# Fitting a Minibinder to a Bacterial Peroxiredoxin

A surface that mixes nonpolar side chains with glutamates poses a chemical problem: a binder must cover the oily parts without stranding charged or polar groups away from water. Here that surface belongs to a bacterial thioredoxin-dependent peroxiredoxin, and the binder is a 63-residue helical protein.

Target sequence: MSGGESPRPGAPAPDFRLPSTEGEVSLGEWAGRGKVVLAFYAEDGTPACASELEGFKAEYELIRELGAGVIGISRDGLASHRAFAERAGGFPFPLASDVDLKVGRAYGVDDPDSRRHRRAVFVIGEGGSVLHADTRFQPGSVPAMTAVFEALGLEF

Starting binder: MALFEEVYETLREIKENGDDELYRKFREFFREYVDYYEENYLNSFDDEPEFEEKFEEFLRENR

In silico complex, binder last:
Amino acid sequence: MSGGESPRPGAPAPDFRLPSTEGEVSLGEWAGRGKVVLAFYAEDGTPACASELEGFKAEYELIRELGAGVIGISRDGLASHRAFAERAGGFPFPLASDVDLKVGRAYGVDDPDSRRHRRAVFVIGEGGSVLHADTRFQPGSVPAMTAVFEALGLEF
Amino acid sequence: MALFEEVYETLREIKENGDDELYRKFREFFREYVDYYEENYLNSFDDEPEFEEKFEEFLRENR
Repeated sequence: MSGGESPRPGAPAPDFRLPSTEGEVSLGEWAGRGKVVLAFYAEDGTPACASELEGFKAEYELIRELGAGVIGISRDGLASHRAFAERAGGFPFPLASDVDLKVGRAYGVDDPDSRRHRRAVFVIGEGGSVLHADTRFQPGSVPAMTAVFEALGLEF
Repeated sequence: MALFEEVYETLREIKENGDDELYRKFREFFREYVDYYEENYLNSFDDEPEFEEKFEEFLRENR
């Protein structure tokens, strides 16, 4: 099972710095500019993980208009991320490498059986608090994505 | 897929027109669609099943 509990809405989001396809990403710096969607996934290029990231890509203009950013996070290295992004036609957001699973453990989304991240989505508020945590995120789910957009400030 | 972009733009247009009643009705429509999705397509990988059909019906009913 996971090594720790996921941070709950209202709690401080664990800070991190990770290498990514867009250079080093820092949660503290990103959350200082607006809300941040953290999209954890198990492995580059699998259908479910691609579907998750394609969902955020499809809605990216709205996310950006709301002043928010997106960071995809997996254990894969940068070469894998770049090849995956190239095959997908590019992502408008970085894919970050958590090769030692340290960030995954801090967010309680490490899977001890696979030794990879569980598919999970967090929304981090400006200032670093968790606004939303979905540790069993289902790609393609309208209710799951509705909750993400509500955390980004839309009222439906 | 740009479902949420479409929903957001629709809400924005209604609000800009000052039609508070339609604004409230469209929000209710979308919440009902989310409930419908959850009841009927919970484990589906289909994008936004029947959304455009139901949206067209909403528009006809609220002319």

None of these binders has been made or tested; all structures and binding effects are predictions. Each round alters the working design, the best so far, and is compared with it. All changes are to the binder.

## Helix contacts at the edges of the site

Round 1 combines p.Tyr8Phe and p.Tyr37Phe, and the variant is predicted to behave as a compromised binder. In helix 1, Phe8 keeps the tyrosine's contacts with target Leu62 and Leu154. In helix 2, Phe37 still touches target Pro143 but loses the hydrogen bond to the Gly140 backbone and the packing against Ser141 and Val142. That loss may explain the result, although neither change is tested alone. Both tyrosines stay.

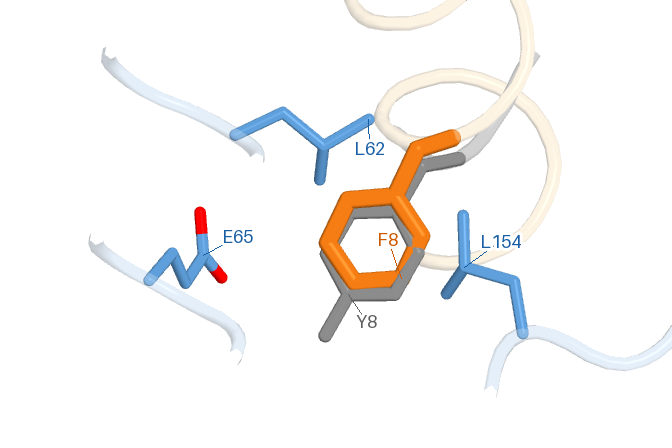
The p.Tyr8Phe change near target Leu62, Glu65 and Leu154, with the old side chain gray, the new one orange and target residues blue. Throughout, dashed lines are the polar contacts of just the one model drawn; a bond that most other predictions lack is treated as absent in the text.

Round 2 brings p.Glu5Asp and p.Glu48Asp. Put simply, the pair is expected to make this binder stick far less tightly. Binder Glu5, in helix 1, hydrogen-bonds through its backbone to target Glu59, while Glu48, in helix 3, only grazes target Val142. The variant has no reliable modelled placement, so there are no new contacts to compare. Aspartate's lower helix propensity may contribute, and neither change is kept.

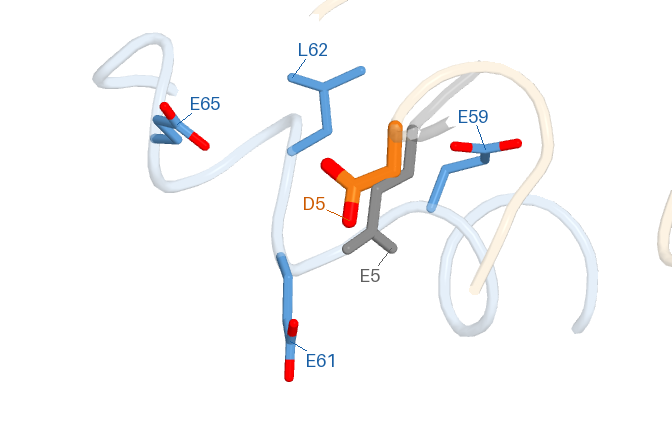
The p.Glu5Asp change near target Glu59, Glu61, Leu62 and Glu65.

## The face of helix 2

Carrying p.Phe30Tyr in round 3, the binder is predicted to bind far better than the working design. The old ring rests against target Phe156; the tyrosine keeps that contact and also packs against and hydrogen-bonds to target Thr146. Its hydroxyl plausibly supplies a polar partner for the threonine amid nonpolar surroundings. Nearby packing shifts too: binder Phe4 trades target Thr146 and Phe156 for Val142, and binder Leu11 reaches Phe156. This variant becomes the working design.

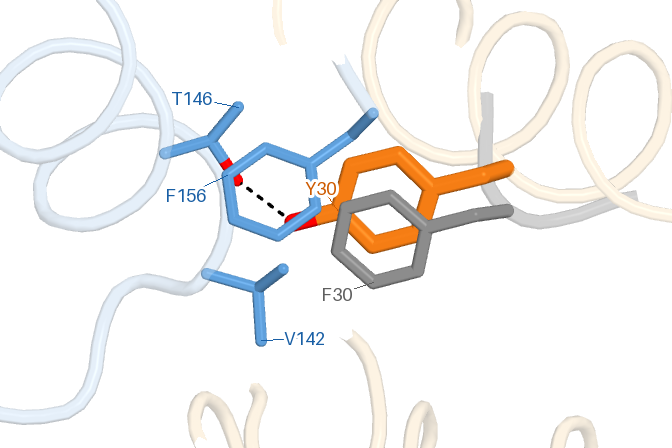
The p.Phe30Tyr change near target Val142, Thr146 and Phe156.

In round 4, p.Glu38Lys with p.Asn43Ser appears largely inconsequential for predicted binding. Lys38 only brushes target Pro143, against which the glutamate packed, and loop position 43 has no lasting target contact with either residue. Binder Arg27 also loses its salt bridge to target Glu155, at little apparent cost. The working design stands.

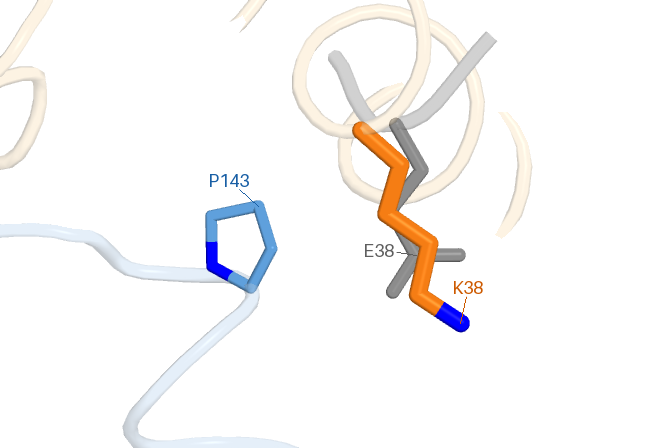
The p.Glu38Lys change near target Pro143.

## The binder's amino terminus and its neighbors

Round 5 makes p.Glu5Met, and predicted binding trails far behind that of the working design. Met5 preserves the backbone hydrogen bond to target Glu59 and adds packing against Glu61 and Leu62. Elsewhere, however, binder Ala2 loses contact with target Glu59, and binder Asp46 and Asp47 lose their hold on target Gly140. A local gain may thus come with a poorer fit overall. Glu5 is retained.

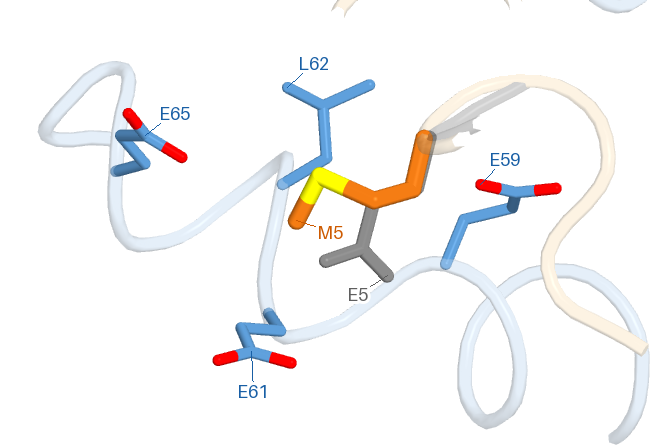
The p.Glu5Met change near target Glu59, Glu61, Leu62 and Glu65.

Round 6 joins p.Ala2Gly with p.Glu48Arg, and the variant is modelled as an improved binder. Ala2, just before helix 1, packs against target Ala58 and Glu59; glycine instead forms a backbone-to-backbone hydrogen bond with Ala58. Arg48 stays against target Gly140 but lacks the glutamate's backbone hydrogen bond to it. Glycine's flexibility may allow a closer approach, and arginine may suit an acidic target, though no salt bridge from it appears. The credit cannot be divided, and both changes enter the working design.

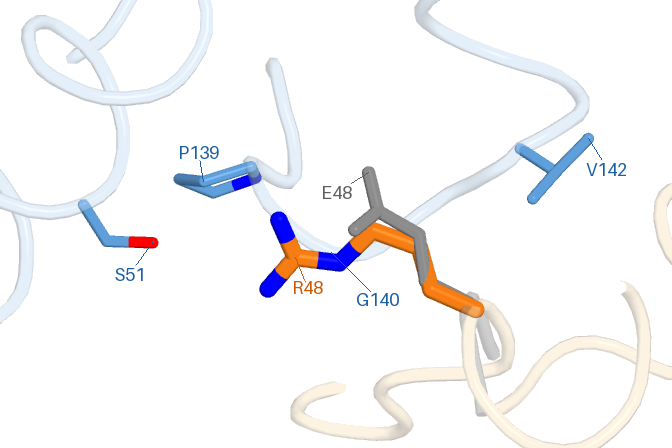
The p.Glu48Arg change near target Ser51, Pro139, Gly140 and Val142.

Round 7 introduces p.Gly2Lys. In plain terms, it is expected to make the binder stick less tightly. Lysine gains a salt bridge with target Glu61 but gives up the backbone hydrogen bond with Ala58. An exposed ion pair competes with water and may be worth less than the close backbone fit. Gly2 stays.

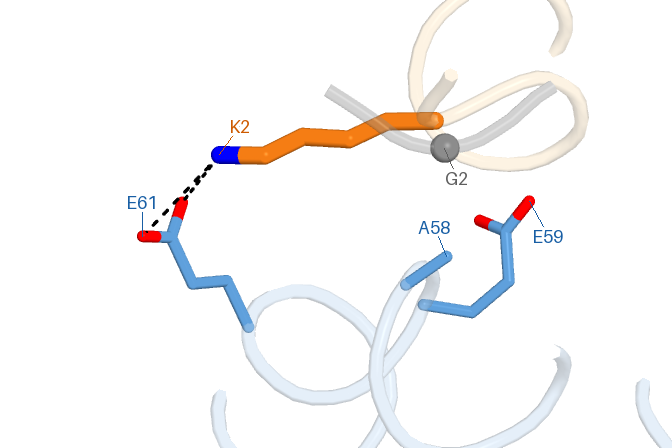
The p.Gly2Lys change near target Ala58, Glu59 and Glu61.

## Positions around the rim

With p.Tyr36Glu in round 8, the binder is predicted to bind much like the working design. Neither residue at this helix 2 position makes a persistent target contact, which probably explains why so different a side chain is tolerated. The change is not adopted.

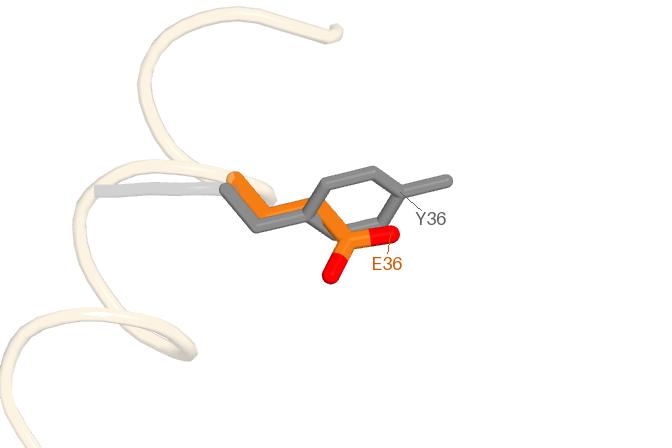
The p.Tyr36Glu change, with no target residue close enough to be drawn.

In round 9, p.Gly2Ala with p.Tyr37Phe appears detrimental to predicted binding. Alanine touches target Glu59 but forfeits the backbone hydrogen bond to Ala58, while position 37 packs against target Pro143 with either ring. The lost bond echoes round 7, but p.Tyr37Phe also featured in round 1, so either change could be responsible. Both are discarded.

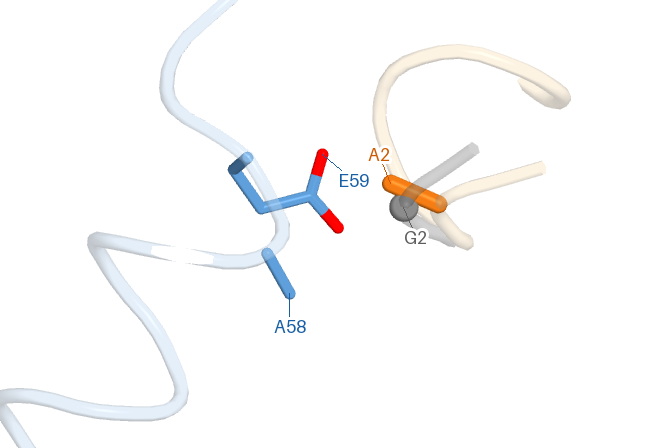
The p.Gly2Ala change near target Ala58 and Glu59.

Round 10 makes p.Arg27Lys in helix 2, and computed binding resembles that of the working design. Lysine keeps the salt bridge to target Glu155 and the packing against Phe156, losing the hydrogen bond to the Phe156 backbone. Either long, positive side chain seems adequate here, and arginine remains.

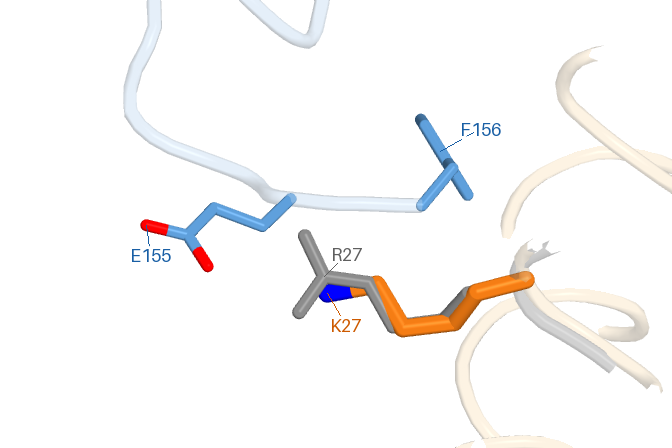
The p.Arg27Lys change near target Glu155 and Phe156.

The round 11 variant, p.Glu9Gln, is predicted to behave as a binder about equivalent to the working design. Binder Glu9, in helix 1, lies near the like-charged target Glu65; glutamine removes that pairing and makes no stable contact of its own. Water may already screen the repulsion, leaving little to gain. Glu9 stays.

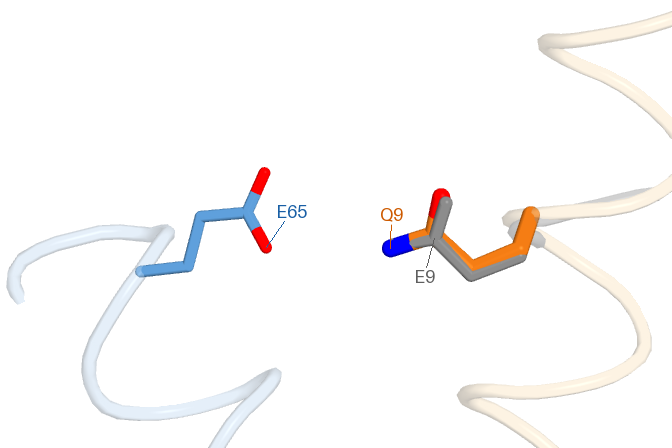
The p.Glu9Gln change near target Glu65.

## Packing around target Val142 and Pro143

Round 12 combines p.Val34Trp and p.Arg48Met. Simply stated, they are expected to make the binder stick much less tightly. Trp34, in helix 2, touches target Pro143 and Thr146 as valine does, and Met48 adds target Val142 and Met145 to its Gly140 contact. Meanwhile, binder Arg31 loses its salt bridge to target Glu150. The bulky tryptophan may distort the fit, or the missing arginine charge may matter. Neither change is kept.

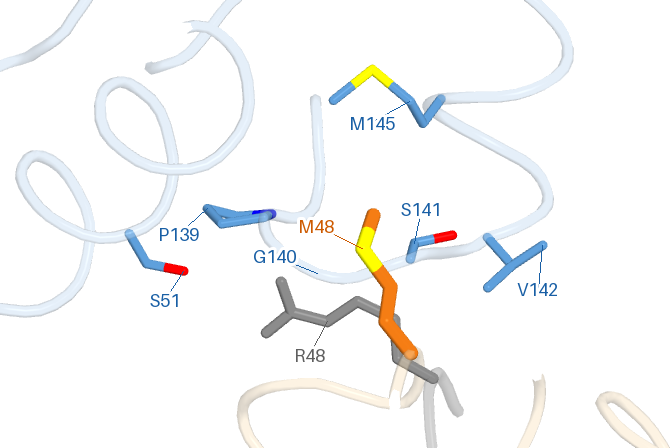
The p.Arg48Met change near target Ser51, Pro139, Gly140, Ser141, Val142 and Met145.

Carrying p.Phe51Ile in round 13, the binder is predicted to bind far worse than the working design. This helix 3 position still touches target Val142. Yet although binder Phe4 gains target Thr146, binder Tyr33, Val34 and Arg48 lose target Val142, Thr146 and Gly140, respectively. The aromatic ring probably braces the surrounding helices in a way that the smaller, branched isoleucine cannot. Phe51 is retained.

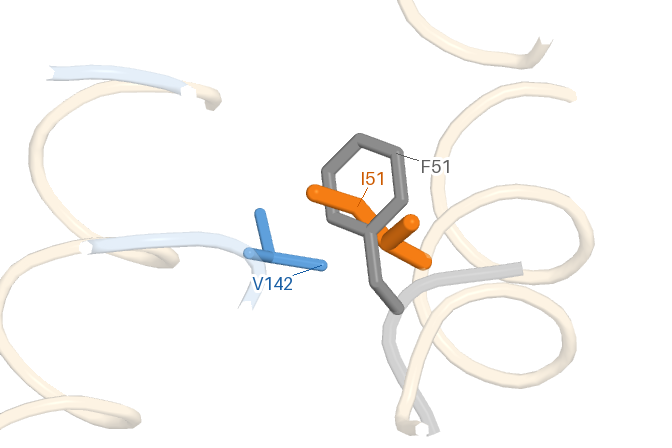
The p.Phe51Ile change near target Val142.

In round 14, p.Val34Gln appears strongly detrimental to modelled binding. Valine nestles against target Pro143 and Thr146, whereas glutamine makes only glancing contact with Thr146. Binder Leu11 loses target Phe156, and binder Arg31 again loses its salt bridge to target Glu150. Together with round 12, this suggests a space suited to a compact nonpolar side chain. Val34 stays.

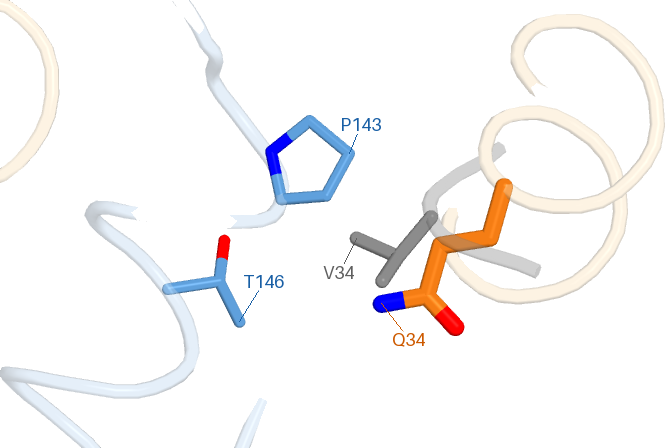
The p.Val34Gln change near target Pro143 and Thr146.

## Helix 1 and the target's carboxy-terminal region

Round 15 makes p.Phe4Lys, and predicted binding falls far short of the working design's. Binder Phe4 lies against target Glu59, Val142, Met145 and Phe149, and its backbone hydrogen-bonds to Glu59. The lysine variant settles into no dependable position. Putting a charge into this mostly oily pocket is probably costly, even with a glutamate nearby. The phenylalanine is kept.

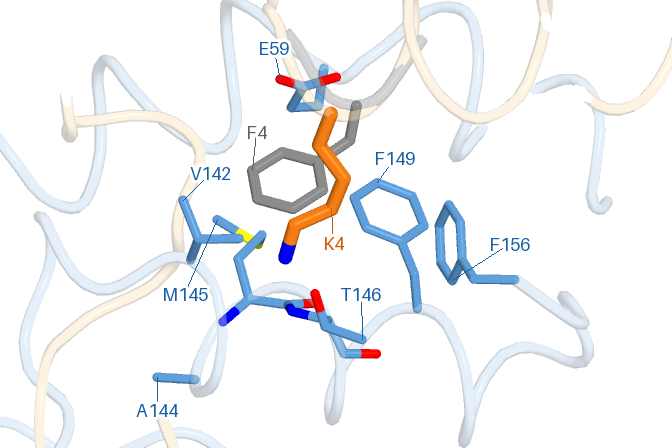
The p.Phe4Lys variant laid onto the earlier design's pose, near target Glu59, Val142, Ala144, Met145, Thr146, Phe149 and Phe156.

Round 16 pairs p.Val7Ser with p.Arg27Tyr, and the variant is predicted to behave as a severely compromised binder. Binder Val7 and Arg27 both contact target Phe156, and Arg27 also pairs with Glu155. How the variant would sit on the target is uncertain. Serine offers less nonpolar surface and tyrosine has no positive charge, but their effects cannot be separated. Neither is adopted.

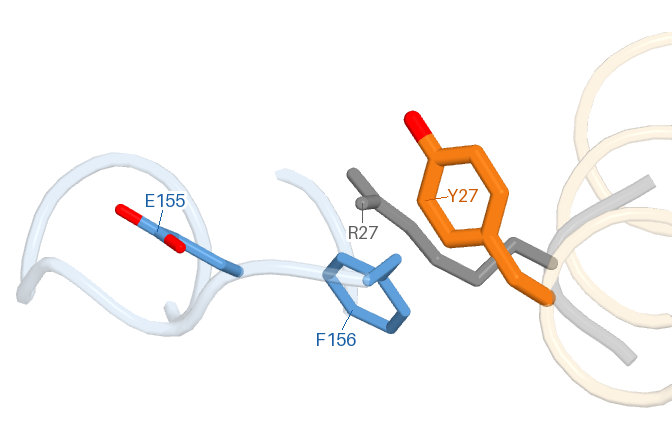
The p.Arg27Tyr change near target Glu155 and Phe156.

## The assembled interface

The best design is the one from round 6, carrying p.Ala2Gly, p.Phe30Tyr and p.Glu48Arg. It is predicted to bind far better than the starting design, with a confidently modelled interface.

Final binder: MGLFEEVYETLREIKENGDDELYRKFREFYREYVDYYEENYLNSFDDRPEFEEKFEEFLRENR

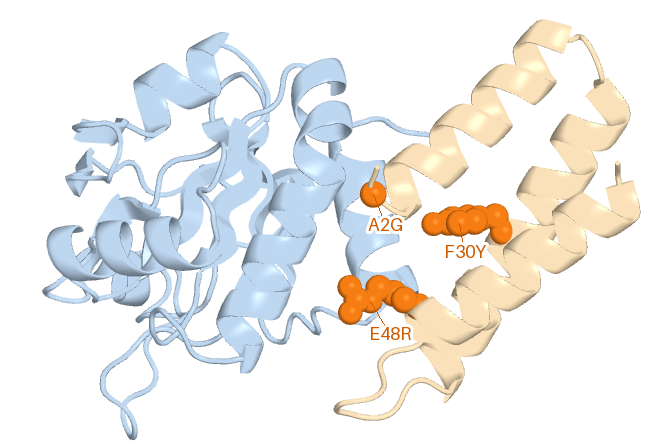
The whole final complex, with the target pale blue, the binder pale orange and side chains that differ from the start as orange spheres.

The predictions favor a closely fitted nonpolar center: aromatic binder Phe4 against target Val142, Met145 and Phe149, compact Val34 against target Pro143 and Thr146, and aromatic Phe51 beside target Val142. At binder position 30, they prefer tyrosine, which both touches target Phe156 and hydrogen-bonds to Thr146.

Around that center, they favor binder Gly2 near the target Ala58 backbone and retention of Glu5. Arginine or lysine serves at binder position 27, facing target Glu155. Support for binder Val7, Tyr8, Tyr37 and Arg48 comes only from paired changes, while positions 9, 36, 38 and 43 tolerate the replacements tried.

The predictions discourage charge at binder position 4, polar and perhaps bulky side chains at 34, and a smaller, branched one at 51. They also warn against adding a local contact at the expense of the backbone hydrogen bonds to target Ala58 and Gly140.